The target is a bacterial DUF3718 domain-containing protein, or possibly one domain of it. Its binding site comprises a helix, the loop leading into it and two arginines from farther along the chain. The binder is a helical miniprotein of 65 residues.

Target sequence: MKIQHAFAALTLGCLSLGATAAMSPDVENKLIAVCKTGLSDSQVQFLSTMKEHRINETRVFPRLVCNGETFYDFAVSNGSNRTAERIARYLPGKVTIKDLAMNHADEMLYVEFDK

Starting binder: QKAKELLEERFSEAELKVLKKDEEEYEYILNKLAKDPDFLDSDEFEEFVKIFREDNAEELEKLKQ

Backbone model:
Amino acid sequence: MKIQHAFAALTLGCLSLGATAAMSPDVENKLIAVCKTGLSDSQVQFLSTMKEHRINETRVFPRLVCNGETFYDFAVSNGSNRTAERIARYLPGKVTIKDLAMNHADEMLYVEFDK
Amino acid sequence: QKAKELLEERFSEAELKVLKKDEEEYEYILNKLAKDPDFLDSDEFEEFVKIFREDNAEELEKLKQ
């Protein structure tokens, strides 16, 4: 029973705890904060959130999926029309989740959270 | 309260009238300033002010008359 301290190394996948795709809790929390700006139509909250977390809007907004909706669609569905308009400035065009999932799933930033 | 005084110093009466119509935004700003008065000097607040003045330019001009 010598595996307790070397546990990750011996089971060939145990180190993968840190290698689960994905995102660190810090990055996930930042992306959740970005998504939550879609719940309100406050331009100050939007700008403050992006600055505080140093969000690269051009890279993040096209790839971000909030509770199964693109960030743009999430903002629209919650009535955050000024926020949605700001998001749209960073998009090459409207893209559905199905299109992104079928073609470039490894490029998407998926987060789930309670509203 | 102190946050309201900070806004009254930053914005004209016409600007405050327009801002207060947007209740969600106004309350968010007040709450933010109550926690962090230095937010008034932040780059993100200055950017907001520029957007606010651009988006409301016609209404603000009418109120100045």

All structures and binding outcomes here are computed predictions, not measurements. Each mutant is made from, and compared with, the parent sequence, meaning the best binder so far.

## Mutant 1

What does F48S+I51D do, given that the binder's Phe48 packs against target Gln43 and Val44, and its Ile51 against target Arg86?

The mutant badly underperforms in silico, with no reliable placement on the target. Two small polar side chains probably cannot replace the lost hydrophobic packing.

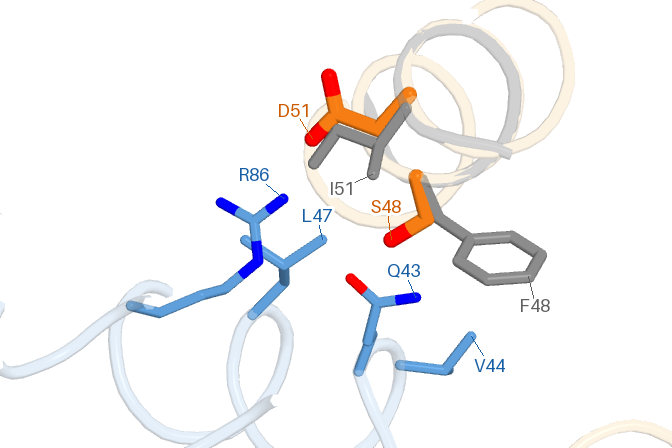
F48S+I51D overlaid on the parent's pose near target Gln43, Val44, Leu47 and Arg86, with old side chains gray, new ones orange and target residues blue. Dashes in these pictures mark polar contacts in a single prediction; only those that persist from model to model count as bonds in the text.

## Mutant 2

How does D22N+N56H fare, when the binder's loop residue Asp22 forms a salt bridge with target Arg82 and its Asn56 has no steady contact?

Binding is predicted to diminish sharply, and no dependable complex emerges. Losing the charge that pairs with the arginine is a plausible cause.

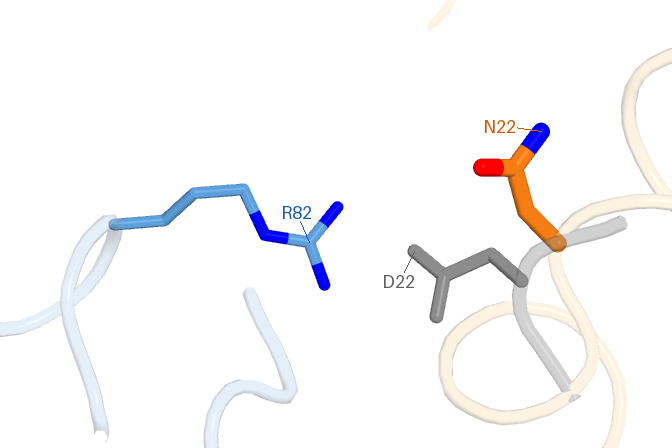
D22N overlaid on the parent's pose beside target Arg82.

## Mutant 3

In the binder's third helix, Glu27 makes no lasting contact and Tyr28 rests on target Val44 and Gln45. What follows from E27S+Y28V?

This pair outperforms in silico and becomes the parent sequence. The binder's Val28 still meets target Val44, and Ser27 stays clear. Its Lys32 gains packing on target Val44 and its Ile51 on target Leu47, though its Glu24 stops packing on target Ser40. The smaller side chain at 28 may let neighbors settle closer.

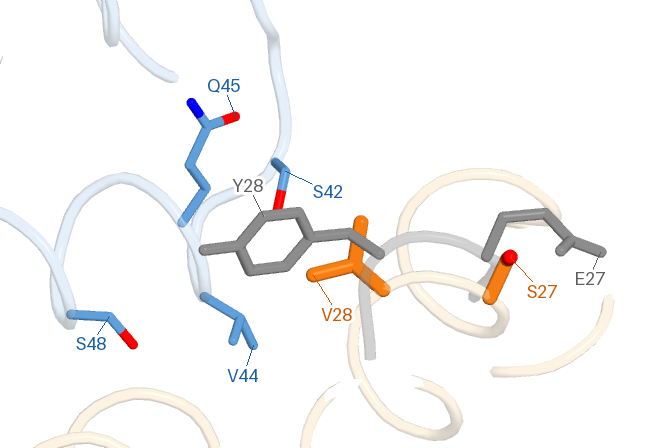
Y28V+E27S near target Ser42, Val44, Gln45 and Ser48.

## Mutant 4

The binder's Lys32 and Phe48 both touch target Val44, and Phe48 also reaches target Gln43. What is the effect of K32N+F48V?

Affinity is expected to fall steeply, and the binding geometry becomes uncertain. Both replacements are shorter, probably leaving the target's valine poorly covered.

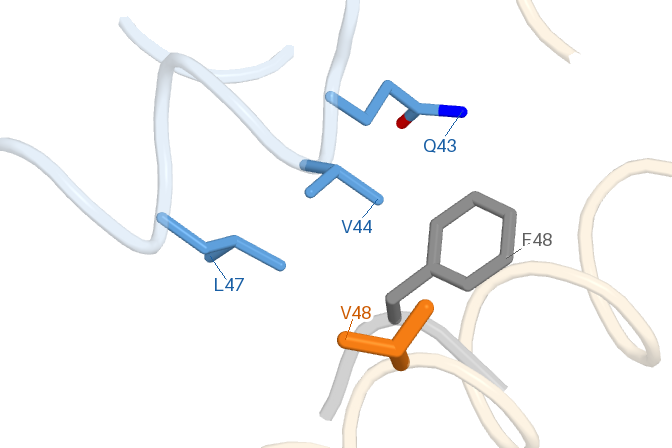
F48V overlaid on the parent's pose near target Gln43, Val44 and Leu47.

## Mutant 5

Binder Asp22 pairs with target Arg82, binder Glu24 hydrogen-bonds to target Ser40, and binder Glu25 to target Ser42 and the backbone of Gln43 and Val44. What happens with D22M+E24A+E25V?

The mutant underperforms greatly in silico. The binder docks differently, with the new residues against target Leu100, Ala101, Met108 and Tyr110. Nonpolar side chains cannot make the original polar bonds, which likely explains the move.

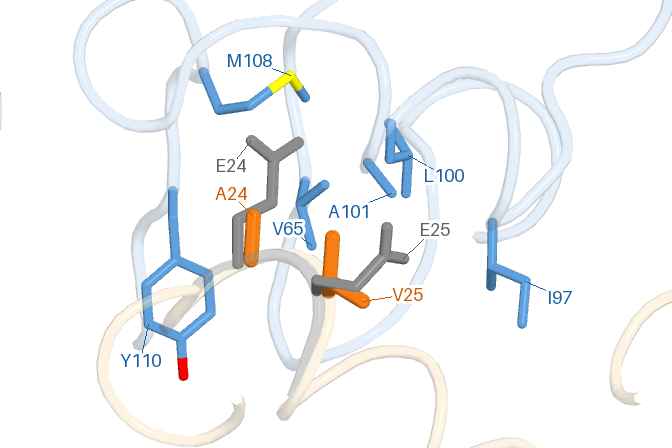
E25V+E24A near target Val65, Ile97, Leu100, Ala101, Met108 and Tyr110, with the old binder overlaid on the new pose.

## Mutant 6

What about E24K+E25D+E47L, which alters the binder glutamates that bond to target Ser40, bond around target Ser42 and pack on target Leu47, respectively?

Predicted binding diminishes. The binder's Lys24 now lies against target Asp41, its Asp25 keeps the hydrogen bonds and pairs with target Arg82, and its Leu47 maintains the packing. These contacts do not explain the decline.

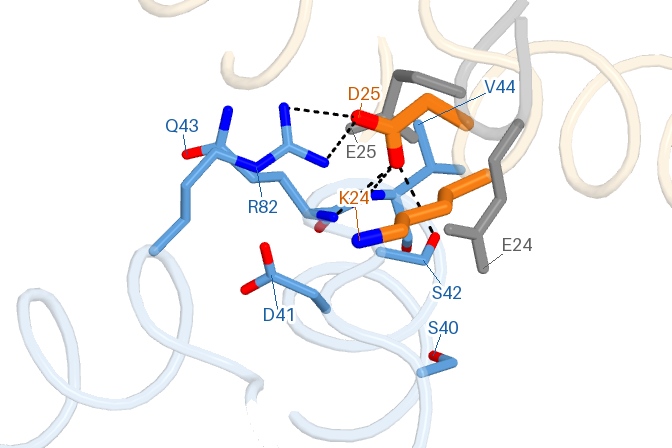
E25D+E24K near target Ser40 through Val44 and Arg82.

## Mutant 7

Binder Glu44 lies against target Leu47, Ser48 and Lys51, while binder Glu13 and Glu46 lack steady partners. How does E13D+E44P+E46L compare?

These mutations are expected to enhance affinity, and all are carried forward. The binder's Pro44 keeps the same partners, and the other two remain off the interface. Its Asp43 gains packing on target Lys51, while its Ile51 loosens from target Leu47. Proline may steady the start of the fifth helix, but its contribution is not isolated.

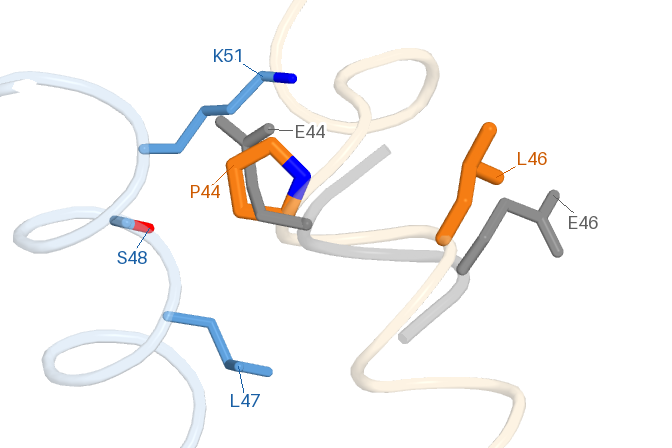
E44P+E46L near target Leu47, Ser48 and Lys51.

## Mutant 8

What comes of V28A+I51V, where binder Val28 packs on target Val44 and binder Ile51 only grazes target Gln43, Leu47 and Arg86?

A large loss of affinity is predicted. Both new residues merely brush the target, and binder Lys32 loses its packing on target Val44. The trimmed side chains seem too small to fill the interface.

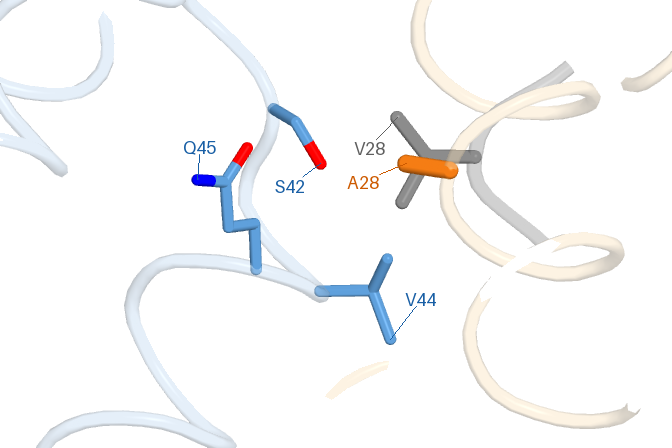
V28A near target Ser42, Val44 and Gln45.

## Mutant 9

Binder Glu25 bonds to target Ser42, the adjoining backbone and Arg82, while binder Ile51 makes only glancing contact. What does E25H+I51L bring?

It underperforms heavily in silico, without a trustworthy docking position. Histidine lacks the negative charge and probably cannot reproduce glutamate's hydrogen bonds.

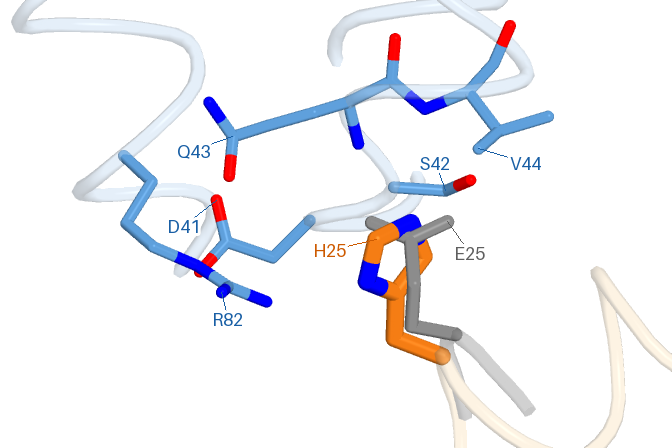
E25H near target Asp41 through Val44 and Arg82.

## Mutant 10

How does E24G+E25Y perform, with binder Glu24 now bonding to the backbone of target Asp41 and binder Glu25 to target Ser42 and its neighbors?

The pair is predicted to diminish binding severely, leaving the complex unresolved. Tyrosine may be too bulky for this polar spot, and glycine could loosen the binder's helix.

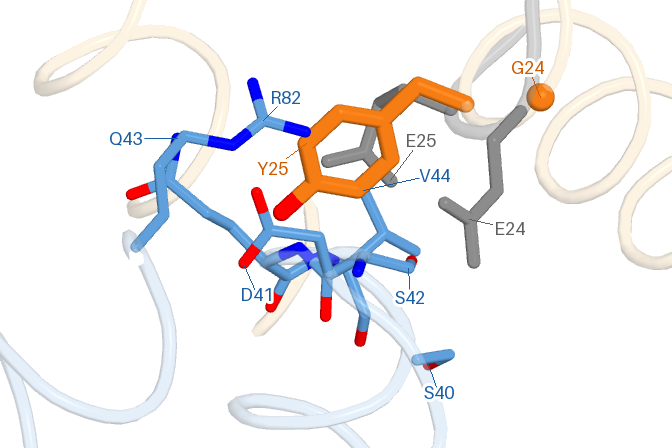
E25Y+E24G overlaid on the parent's pose near target Ser40 through Val44 and Arg82.

## Mutant 11

Binder Glu24 reaches the backbone of target Asp41, and binder Ile51 skims target Gln43, Leu47 and Arg86. What results from E24D+I51W?

The mutant is predicted to boost binding and takes over as the parent sequence. Binder Trp51 packs against target Gln43, Phe46, Leu47 and Arg86, and binder Asp55 gains a salt bridge to that arginine. Binder Asp24 has no steady contact, and binder Asp43 stops packing on target Lys51. The broad indole ring probably fills space that isoleucine leaves open.

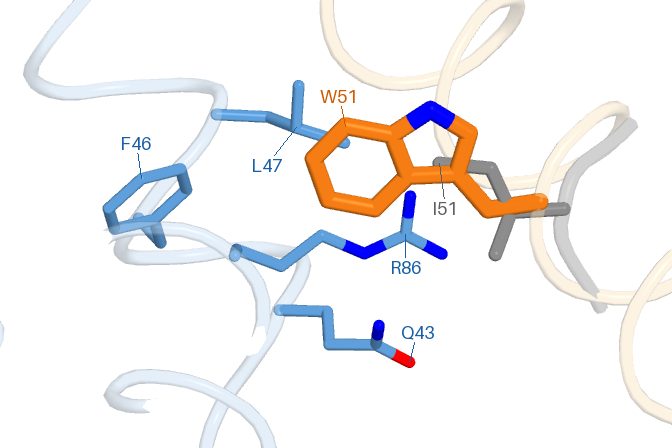
I51W near target Gln43, Phe46, Leu47 and Arg86.

## Mutant 12

What does D22G+E25Q do to a binder whose Asp22 pairs with target Arg82 and whose Glu25 bonds to target Ser42 and the Gln43 backbone?

Expected affinity drops substantially. Binder Gly22 has no steady partner and Gln25 keeps only the backbone bond, although binder Asp55 gains a hydrogen bond to target Gln43. Both negative charges are gone, which likely weakens this polar anchor.

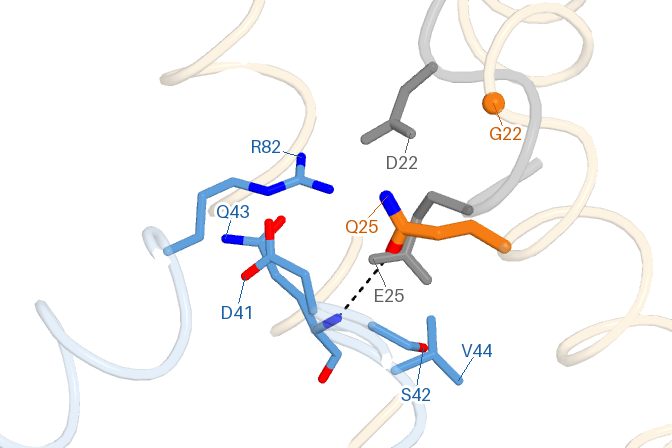
E25Q+D22G near target Asp41 through Val44 and Arg82.

## Mutant 13

Binder Glu25 bonds to target Ser42, and Phe39, in the binder's fourth helix, packs on target Val44. How does E25H+F39M turn out?

It falls far behind in silico and finds no convincing position. Histidine again seems a poor substitute for glutamate, though losing the aromatic ring may also matter.

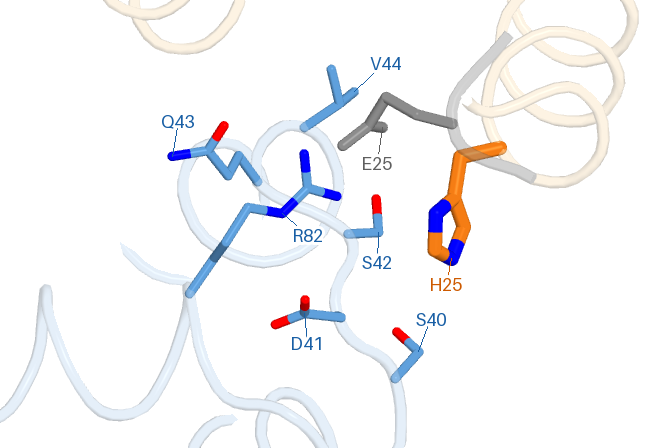
E25H overlaid on the parent's pose near target Ser40 through Val44 and Arg82.

## Mutant 14

Binder Val28 contacts target Val44 and Gln45, binder Trp51 covers the patch around target Phe46, and binder Asp55 pairs with target Arg86. What follows from V28F+W51I+D55E?

These mutations are expected to reduce affinity greatly. Binder Phe28 keeps the same partners, but Ile51 makes only faint contact, and Glu55 bonds to target Gln43 in place of the salt bridge. Binder Lys32 also leaves target Val44. Small packing gains elsewhere apparently cannot offset these losses.

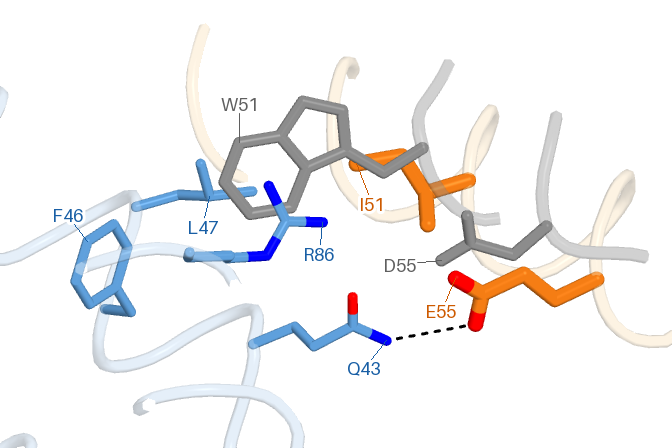
W51I+D55E near target Gln43, Phe46, Leu47 and Arg86.

## Mutant 15

What is the outcome of E25L+V28I, given binder Glu25's bond to target Ser42 and binder Val28's packing on target Val44 and Gln45?

Predicted binding is much weaker, with no reliable arrangement of the two chains. Leucine's side chain cannot hydrogen-bond, a likelier cause than the modest enlargement at 28.

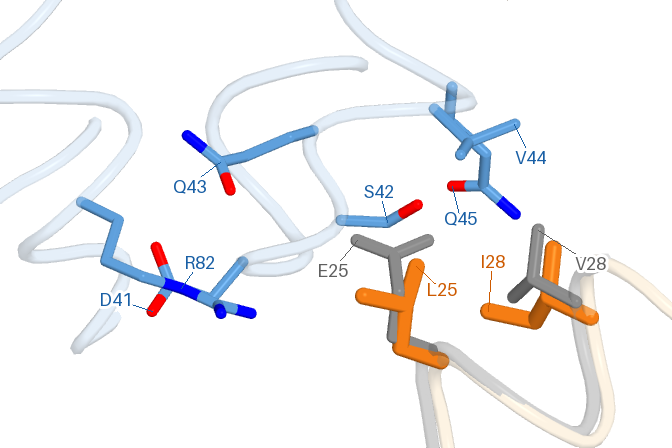
E25L+V28I overlaid on the parent's pose near target Asp41 through Gln45 and Arg82.

## Mutant 16

The binder's Glu25, Ile29 and Phe48 all touch target Val44. How does E25D+I29M+F48E fare?

The mutant underperforms by a wide margin in silico, and its placement is uncertain. Aspartate at 25 holds the site in mutant 6, so suspicion falls mainly on putting a charge at 48, against a hydrophobic surface.

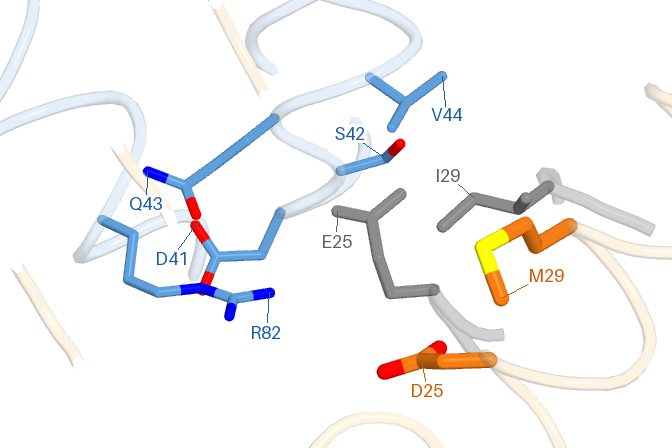
E25D+I29M overlaid on the parent's pose near target Asp41 through Val44 and Arg82.

## Mutant 17

What happens with D22N+W51Q, which replaces the binder's partner for target Arg82 and its ring against target Gln43, Phe46, Leu47 and Arg86?

A steep decline in affinity is predicted. Binder Asn22 and Gln51 only graze target Arg82 and Arg86, respectively, and binder Asp55 loses its salt bridge. Neutral amides evidently supply neither the charge nor the broad packing surface.

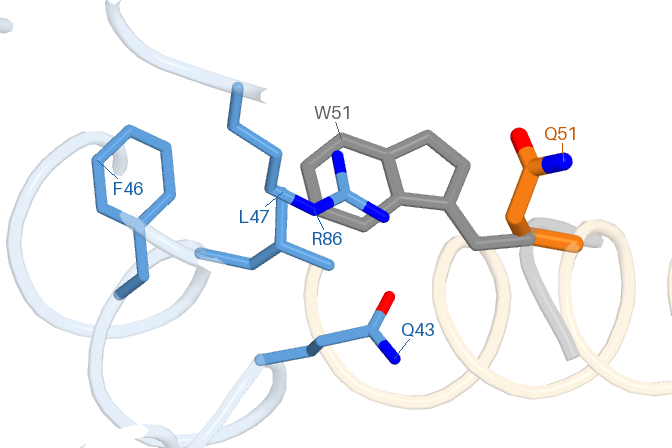
W51Q near target Gln43, Phe46, Leu47 and Arg86.

## Mutant 18

Binder Phe39 touches target Val44, binder Pro44 meets target Leu47, Ser48 and Lys51, and binder Asp55 pairs with target Arg86. What does F39A+P44K+D55S do?

It is predicted to diminish binding drastically, and no credible complex forms. Lost packing, a lost salt bridge and repulsion from target Lys51 could all contribute.

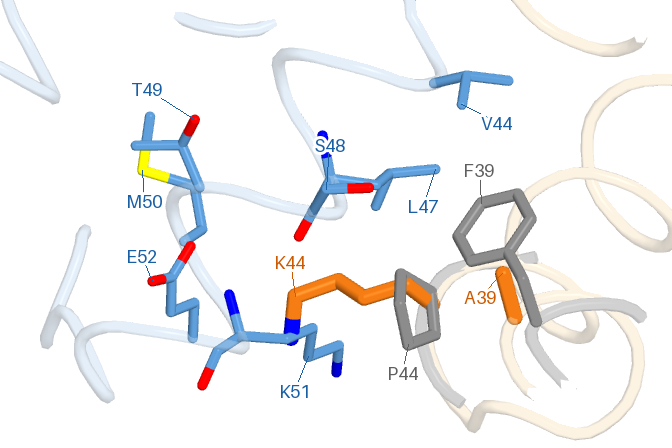
P44K+F39A overlaid on the parent's pose near target Val44 and Leu47 through Glu52.

## What the target wants

The best design is mutant 11, which carries E13D+E24D+E27S+Y28V+E44P+E46L+I51W. It far outperforms the starting binder in silico, and its interface is predicted with confidence.

Final binder: QKAKELLEERFSDAELKVLKKDEDEYSVILNKLAKDPDFLDSDPFLEFVKWFREDNAEELEKLKQ

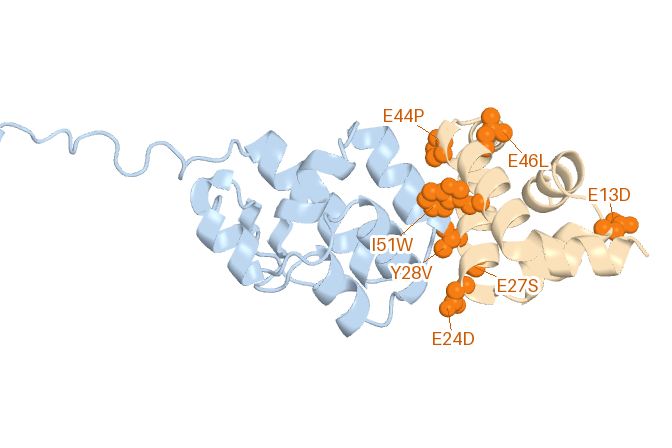
The final complex, with the target pale blue, the binder pale orange and side chains that differ from the start as orange spheres.

Every mutant combines mutations, so preferences at single positions are inferences. The predictions favor enclosing target Val44 with the binder's Val28, Ile29, Phe39, Phe48 and the aliphatic stem of Lys32. They favor a large aromatic at binder position 51, with tryptophan spanning target Gln43, Phe46, Leu47 and Arg86, and compact Pro44 on the binder beside target Leu47, Ser48 and Lys51.

Acidic binder residues secure the edges: Asp22 for target Arg82, Glu25 for target Ser42 and the adjoining backbone, and Asp55 for target Arg86. The predictions argue against neutralizing these acids, shrinking Val28 or Trp51, or replacing Phe48 with a small or charged side chain.